A tyrosine, with a bulky ring and a polar tip, sits beside an arginine on one helix of a LysR family transcriptional regulator from Bacillota. That protein, or possibly one domain of it, is the target, and the binder is a nanobody with three variable loops, CDR1, CDR2 and CDR3. Every structure here comes from a model, and every effect on binding is predicted from those structures, with nothing measured.

Target sequence: MKAGYSLWIKSDDGTKVFGQGPYRLLVLVDKLGSLNKAASEMGMAYSKALNILKNAERELKIELLEREIGGVKGGGSKLTQEAKDLMEKYERFRNDAAEEIERIYEKYFA

Starting nanobody: QVKLQESGGGLVQPGGSLRLSCASSVPDFMLMTHGWYRQAPGKQRELVAGIRVLGRTNYADSVKGRFTISRDDAKNTVFLQMNSLTTEDTAVYYCNARDFLDVSGEGYWGQGTQVTVSS

Predicted structure:
């Protein structure tokens, strides 16, 4: 048996800003080169995926996607360095939290 | 059903090279952190190399500069290139895949492949 939970960064008013869903979306943007393809892979509409990222950008005061790469055949989506830094911090935050939660779980339920 | 299958182990002379492969059928391969671990006789399993979802890597001090981990998301495969092998590298090598968001879980493990470095 082990602890189950969900971990989100929230604004002061309690609005979810960044968490598991936005993280996975950014991973897929990085691997697939397109927010549209990333959204499709997650089974969500492009407009929903864009809104999720724009809300996180507004609350965190950073840009997560670089401006579209212009060209005759259209553009793609690339992560900013700020997005990569955020993702790394969230991953470490998640990992450290998981270790502590499991230690606490074992204290009370082992 | 086995989710991870290692291959490429064997007998090699000191100074030689081997390339290990880990074929994966884990769900959401692109969203996994992968690693290679090894266990020598009488020792605990230790991390050899890891690769995170965005490609950042980490290595045990004993293998830095000699081993390279890589991933091919299109082929659902993780690799470990092992160069300049010594007898101290003799062990069973295991592939691991773990969802970054379920770090408290064991993840998926392969059955292991034997690497033996001997003259």
């Amino acid at each position: 048996m082990k602890a189950g939970y969900s971990l989100w960064i929230k604004s002061d008013d309690g609005t979810k800003v960044f968490g598991q869903g936005p993280y996975r979306l950014l991973v897929l943007v990085d691997k697939l080169g397109s927010l549209n393809k990333a959204a499709s892979e997650m089974g969500m509409a492009y407009s929903k995926a864009l809104n999720i990222l724009k809300n996180a950008e507004r609350e965190l005061k950073i840009e997560l996607l670089e401006r579209e790469i212009g060209g005759v055949k259209g553009g793609g989506s690339k992560l900013t360095q700020e997005a990569k830094d955020l993702m790394e911090k969230y991953e470490r935050f998640r990992n450290d939290a998981a270790e502590e939660i499991e230690r606490i779980y074992e204290k009370y339920f082992a | 059903q086995v989710k991870l299958q290692e291959s490429g182990g064997g007998l090699v002379q000191p100074g030689g090279s081997l390339r290990l492969s880990c074929a994966s059928s884990v769900p959401d391969f692109m969203l996994m952190t992968h690693g290679w671990y090894r266990q020598a006789p009488g020792k605990q399993r230790e991390l050899v190399a890891g690769i995170r979802v965005l490609g950042r890597t980490n290595y045990a001090d004993s293998v830095k500069g000699r081993f390279t981990i890589s991933r091919d998301d299109a082929k659902n495969t993780v690799f470990l290139q092992m160069n300049s092998l010594t007898t101290e590298d003799t062990a069973v090598y295991y592939c691991n895949a773990r969802d970054f968001l379920d770090v408290s879980g064991e993840g998926y493990w392969g059955q292991g492949t034997q690497v033996t470095v001997s003259s």

Residues are numbered sequentially along each chain, without an antibody numbering scheme. Each round applies one or more swaps to the best design so far and is judged against it.

The first round makes L54F in CDR2, and the variant is predicted to bind worse. The swap trades a branched side chain for a larger, rigid ring. Neither the starting nanobody nor the variant settles into a reliable position on the target, so no contact can explain the loss.

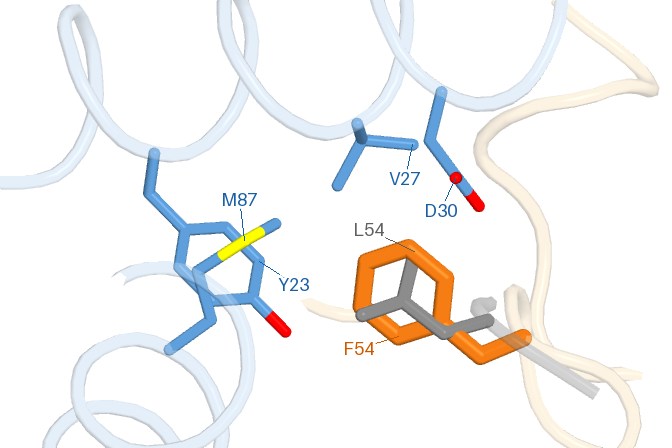
L54F beside the target's Tyr23, Val27, Asp30 and Met87, with the old side chain gray, the new one orange and target residues blue. Here and below, any dashes link polar atoms that lie close in one sampled model; the text follows the consensus of the predictions, so the two can differ.

Next, R56S+E106F leaves predicted binding about the same. It removes a positive charge from CDR2 and a negative one from CDR3, but the placement stays uncertain, and the starting design is retained.

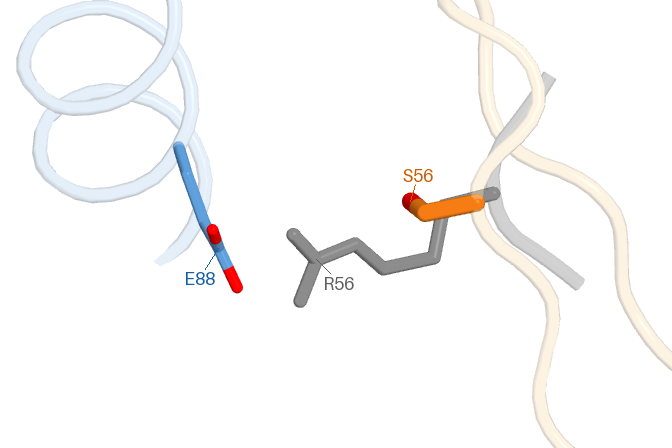
R56S with the target's Glu88.

R52H+V53I+L54F+R56L comes out behind in the prediction. CDR2 loses two arginines and becomes more hydrophobic, still without a dependable pose. The set includes L54F, already unfavorable alone, so it says little about the other swaps.

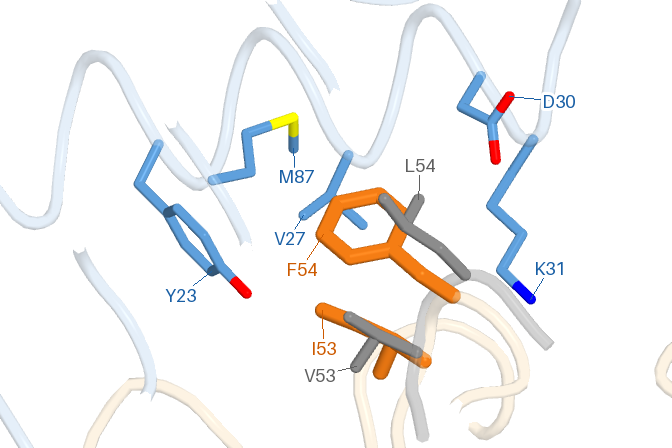
L54F and V53I near the target's Tyr23, Val27, Lys31 and Met87.

In CDR1, L31A is predicted to impair binding. Cutting leucine back to a methyl group removes hydrophobic surface, a plausible cost, although the model cannot say with confidence what that surface touches.

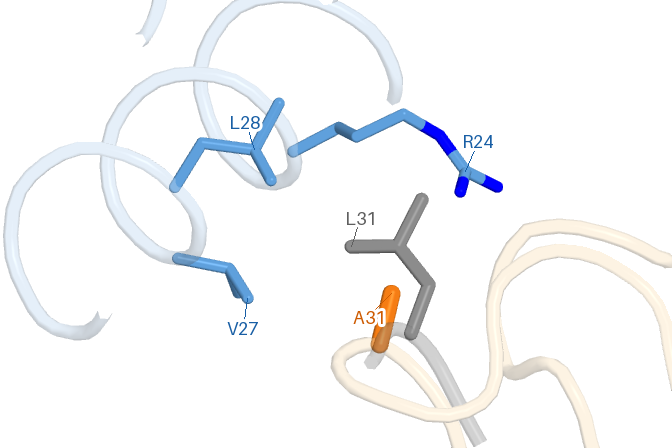
L31A with the target's Arg24, Val27 and Leu28.

With V53P+L54V+R56P+S104E, the nanobody is predicted to bind worse. Two prolines constrain the CDR2 backbone, position 54 shrinks and CDR3 gains an acid. The pose remains unresolved, and the effects cannot be separated.

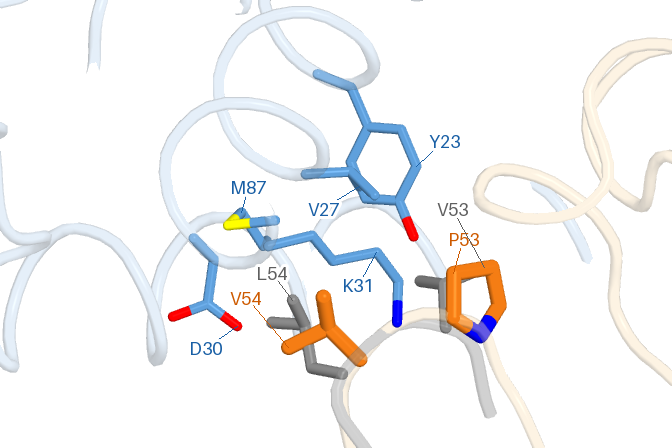
L54V and V53P near the target's Tyr23, Val27, Lys31 and Met87.

D102K, a charge reversal in CDR3, comes out ahead in the prediction and becomes the best design so far. The nanobody now takes up a credible pose, yet its Lys102 only grazes the target's Arg24 and Arg94, both positive like itself. These contacts do not explain the gain, which may arise indirectly from the loop's shape or overall charge.

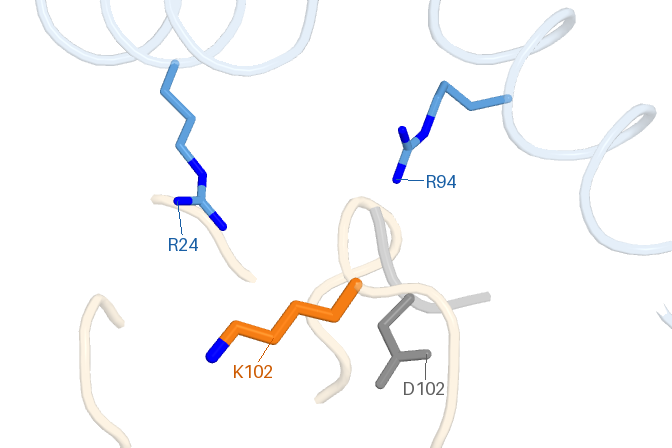
D102K with the target's Arg24 and Arg94.

R52K+L54N+L101I+G105S is predicted to bind far worse, and the pose becomes unreliable again. Before the swaps, the binder's Arg52 forms a salt bridge with the target's Glu91, and Leu54 rests against Asp30 and Met87. In CDR3, Leu101 lies against the target's Gln20, Tyr23, Arg24 and Arg94, hydrogen bonding to the last through its backbone, while Gly105 merely brushes Lys2. Making position 54 polar or moving the branch point at 101 could each spoil a fit.

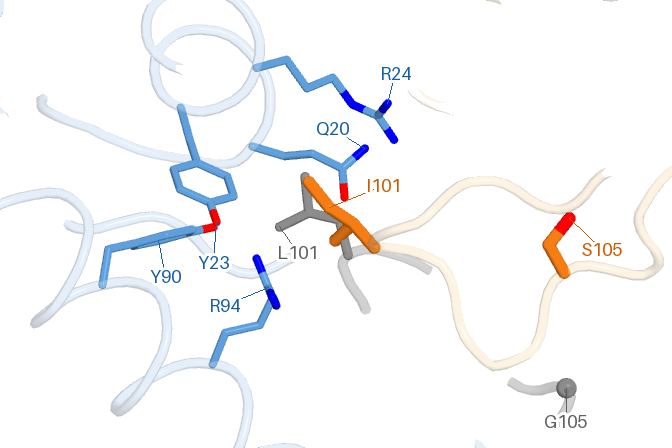
L101I and G105S with the target's Gln20, Tyr23, Arg24, Tyr90 and Arg94.

R56N+R98S comes out about level in the prediction and is not kept. The binder's Arg56 gives up a salt bridge to the target's Glu88, and its Val103 loses contact with Tyr5. Position 98, in CDR3, has no lasting contact either way. The bridge seems dispensable, as ion pairs exposed to water often are.

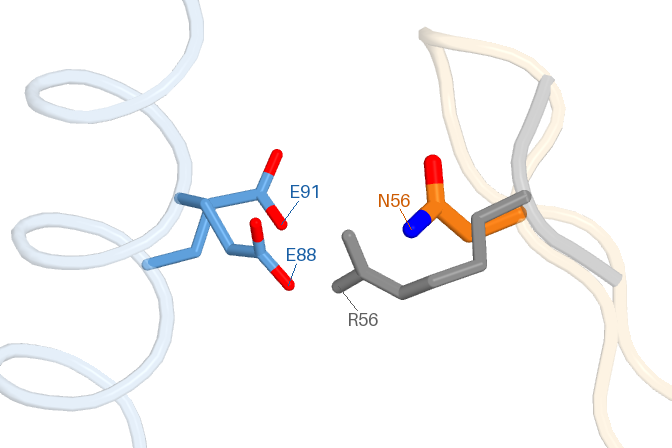
R56N with the target's Glu88 and Glu91.

R56K+F100K makes little difference to predicted binding and is set aside. The binder's Lys56 preserves the bridge to Glu88. In CDR3, Phe100 lies against the target's Tyr23, Glu91 and Arg94, whereas lysine only skims Arg94 and Asn95. The ring is well placed but apparently not essential in this design.

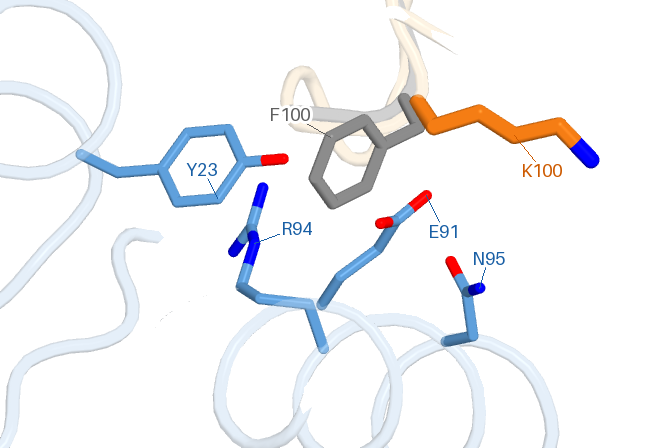
F100K among the target's Tyr23, Glu91, Arg94 and Asn95.

For R52F+S104N, predicted binding is essentially unchanged, so neither swap is carried forward. The binder's Phe52 packs against the target's Glu91 in place of the salt bridge. Asn104 hydrogen bonds to the backbone of the target's Ala3, where serine had only brushed Lys2. Meanwhile the binder's Asp28 comes near the like-charged Glu41. Gains and losses may cancel.

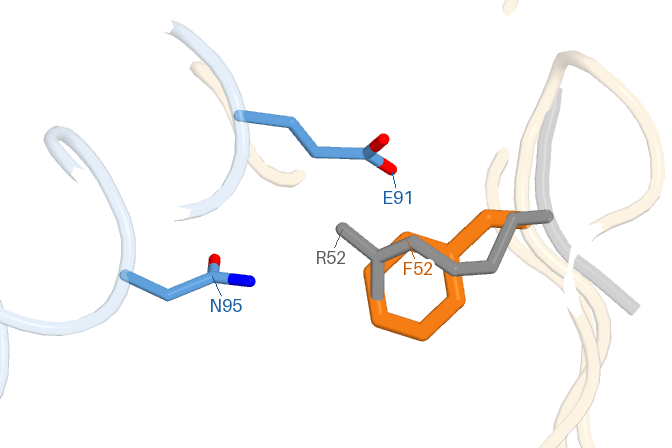
R52F with the target's Glu91 and Asn95.

M30L+V103P is predicted to improve binding, and both swaps are kept. In CDR1, Met30 touches the target's Lys31 and Leu32, and leucine reaches Leu28 as well. A branched, less flexible side chain plausibly suits this leucine-rich patch. In CDR3, Pro103 gives up valine's packing on the target's Gly4 and Tyr5 and scarcely meets Ala3, but may stiffen the loop. The binder's Val53 also gains contact with Tyr23. Either swap could be responsible.

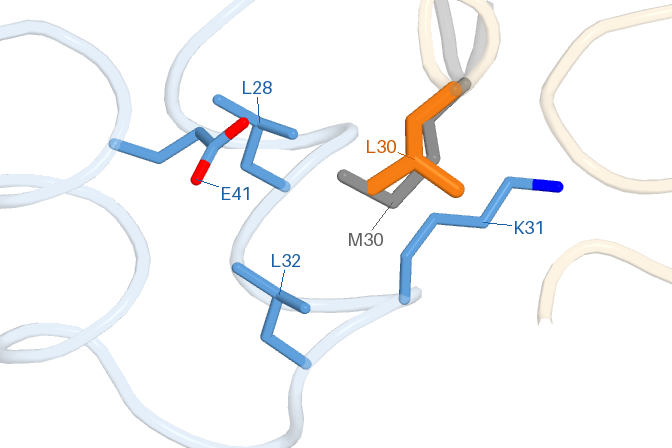
M30L with the target's Leu28, Lys31, Leu32 and Glu41.

H34F+V53P+L54I+L101F comes out ahead in the prediction and becomes the best design so far. The binder's Phe101 keeps leucine's contacts with the target's Gln20 and Arg94, including the backbone hydrogen bond, and adds Tyr23 and Tyr90. An aromatic ring is a natural partner for tyrosines and the flat face of an arginine.

In CDR2, Ile54 touches the target's Val27 as well as Met87, Pro53 leaves Tyr23 but retains Val27 and a backbone hydrogen bond to Lys31, and the unchanged Arg56 now packs against Glu88. Position 34, in CDR1, stays out of steady contact. The broader packing is a likely reason for the gain, though no swap is isolated.

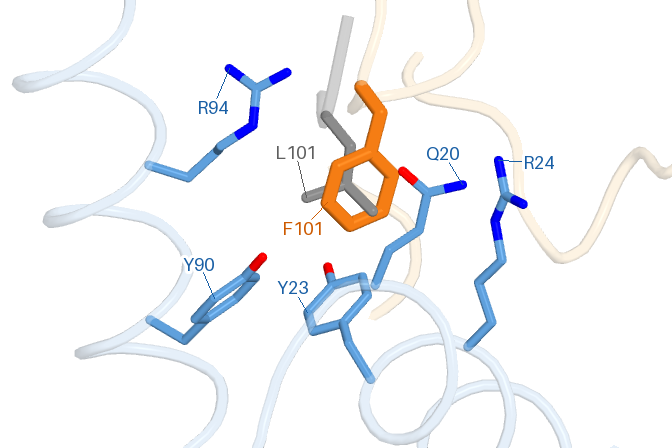
L101F among the target's Gln20, Tyr23, Arg24, Tyr90 and Arg94.

L31A+I54L+R56W+F100Y is predicted to impair binding severely, and no trustworthy pose remains. The binder's Leu31 had covered the target's Arg24, Val27 and Leu28, which suggests why alanine also fares badly alone. The other swaps disturb Ile54 on Val27 and Met87, the Arg56 bridge to Glu88, and Phe100 on Glu91, Arg94 and Asn95, so any of them may add to the loss.

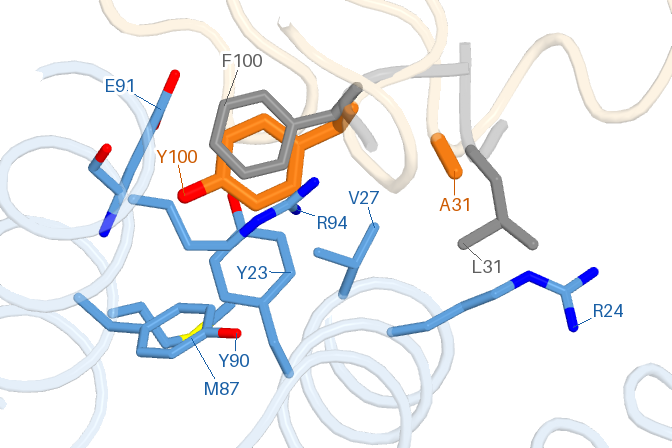
F100Y and L31A with target residues including Tyr23, Arg24, Val27, Glu91 and Arg94.

F100H+F101I falls far behind in the prediction, and the model can no longer place the nanobody reliably. Together the two phenylalanines had covered the target's Gln20, Tyr23, Tyr90, Glu91, Arg94 and Asn95. Histidine is smaller and more polar, and isoleucine lacks a flat face. Because an earlier design tolerates lysine at 100, suspicion leans toward Ile101, which also belongs to another heavily penalized set.

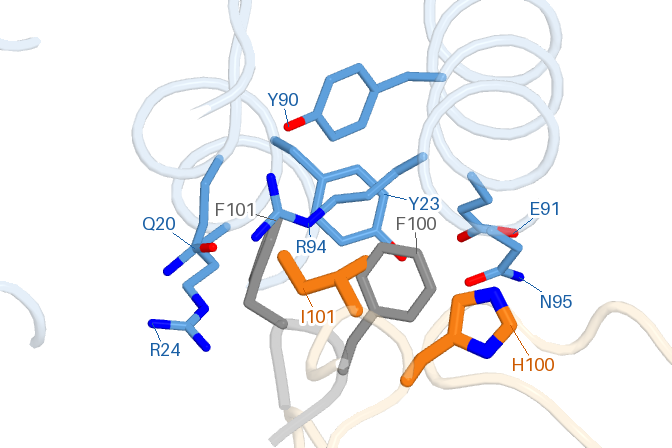
F101I and F100H with the target's Gln20, Tyr23, Tyr90, Glu91 and Arg94.

With R52T+S104K, the nanobody is predicted to bind far better, and both swaps are adopted. The short Thr52 replaces arginine's salt bridge to the target's Glu91 with a hydrogen bond and still packs against it. Lys104 forms a salt bridge with the target's Glu99, where serine had no lasting partner.

The rest of CDR2 adjusts too. The binder's Ile54 leaves Val27, packs on Glu88 and gains a backbone hydrogen bond to Glu91, while Arg56 moves its salt bridge from Glu88 to Glu91. A smaller residue at 52 may let the loop close around that glutamate, but the new CDR3 ion pair could matter as much.

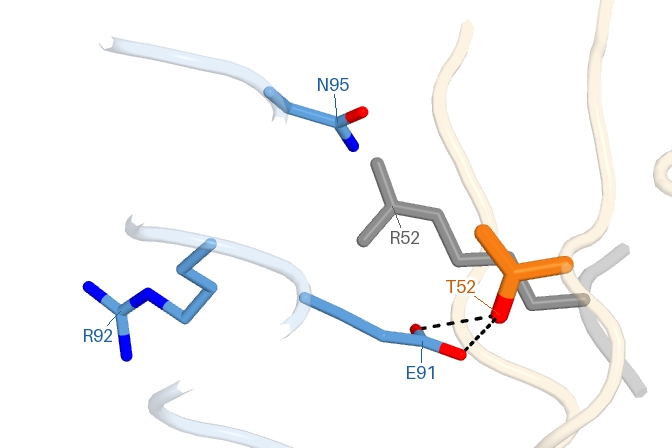
R52T with the target's Glu91, Arg92 and Asn95.

D28H, in CDR1, has no appreciable effect on predicted binding. Histidine replaces a close approach of like charges with a hydrogen bond to the target's Glu41. The chemistry looks better, but this contact seems to count for little, and the binder keeps Asp28.

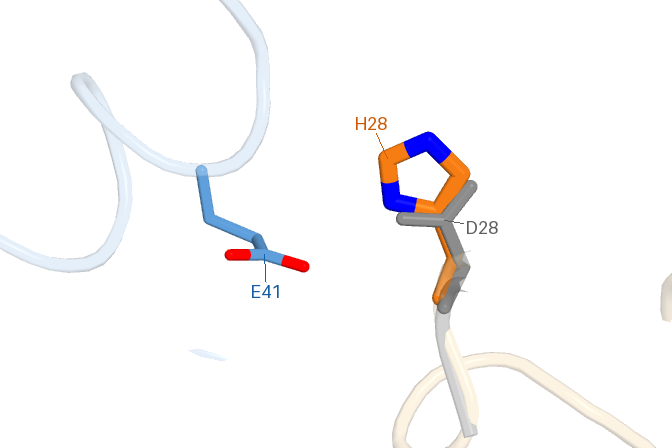
D28H with the target's Glu41.

I54R+D99Y+F101Y+E106D comes out far behind in the prediction. The binder's Arg54 keeps Met87 and forms a salt bridge with the target's Glu91, but isoleucine's backbone bond to that residue disappears, as do Thr52's contacts with it. In CDR3, Tyr99 hardly touches the target's Arg24, with which aspartate formed a salt bridge. Tyr101 hydrogen bonds to Gln20 but loses Tyr23, Arg24, Tyr90 and the backbone bond to Arg94, and Asp106 loses a faint contact with Lys2. The new polar bonds apparently cannot repay these losses.

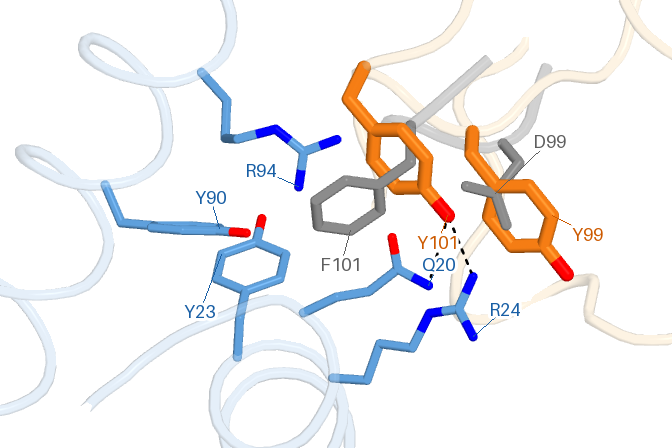
F101Y and D99Y with the target's Gln20, Tyr23, Arg24, Tyr90 and Arg94.

L30M+L31F+R56K+K104F is predicted to bind much worse. The binder's Met30 loses the target's Leu32, while Phe31 touches the same residues as leucine. Lys56 pairs with Glu88 instead of Glu91. Phe104 abandons the bridge to Glu99 and lies against the target's Lys2, Ala3, Tyr5 and Glu102, and the binder's Phe100 and Pro103 lose Asn95 and Lys2, respectively. The lost ion pair and thinner CDR1 packing are plausible causes, though neither is tested alone.

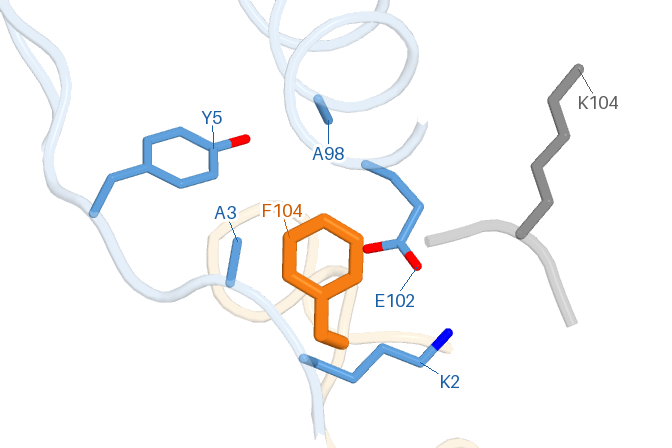
K104F, with the old binder laid onto the new pose, beside the target's Lys2, Ala3, Tyr5, Ala98 and Glu102.

The best design overall carries M30L+H34F+R52T+V53P+L54I+L101F+D102K+V103P+S104K. It has a confidently modelled interface and is predicted to bind far better than the start.

Final nanobody: QVKLQESGGGLVQPGGSLRLSCASSVPDFLLMTFGWYRQAPGKQRELVAGITPIGRTNYADSVKGRFTISRDDAKNTVFLQMNSLTTEDTAVYYCNARDFFKPKGEGYWGQGTQVTVSS

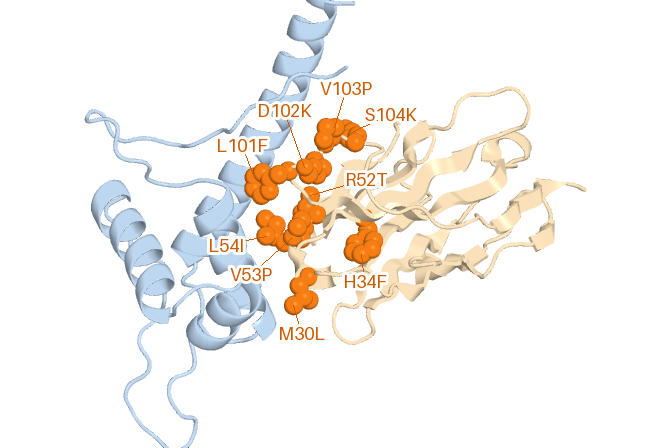
The final complex, with the target pale blue, the binder pale orange and side chains that differ from the start as orange spheres.

Against this target, the predictions favor hydrophobic packing on its helices, bordered by matched charges. Binder position 101 is best served by phenylalanine among the target's Tyr23, Tyr90 and Arg94, with the more tolerant Phe100 alongside. Leucines at binder positions 30 and 31 cover the target's Val27, Leu28 and Leu32. In CDR2, a small polar Thr52, Pro53 and a branched Ile54 fit the stretch from the target's Val27 to Met87 and Glu91. Around these, the binder's Asp99 pairs with Arg24, Lys104 with Glu99, framework Asp73 with Lys31, and Arg56 with Glu91, although earlier designs tolerate losing that arginine. Lysine is also favored over aspartate at 102, for reasons the contacts leave open.

The clearest things to avoid are alanine at binder position 31 and phenylalanine at 54, each unfavorable alone in the starting design. Isoleucine or tyrosine at 101, a charged or polar side chain at 54, and removing the charges that face Arg24 and Glu99 also look unfavorable in the predictions, though that evidence comes only from combined swaps.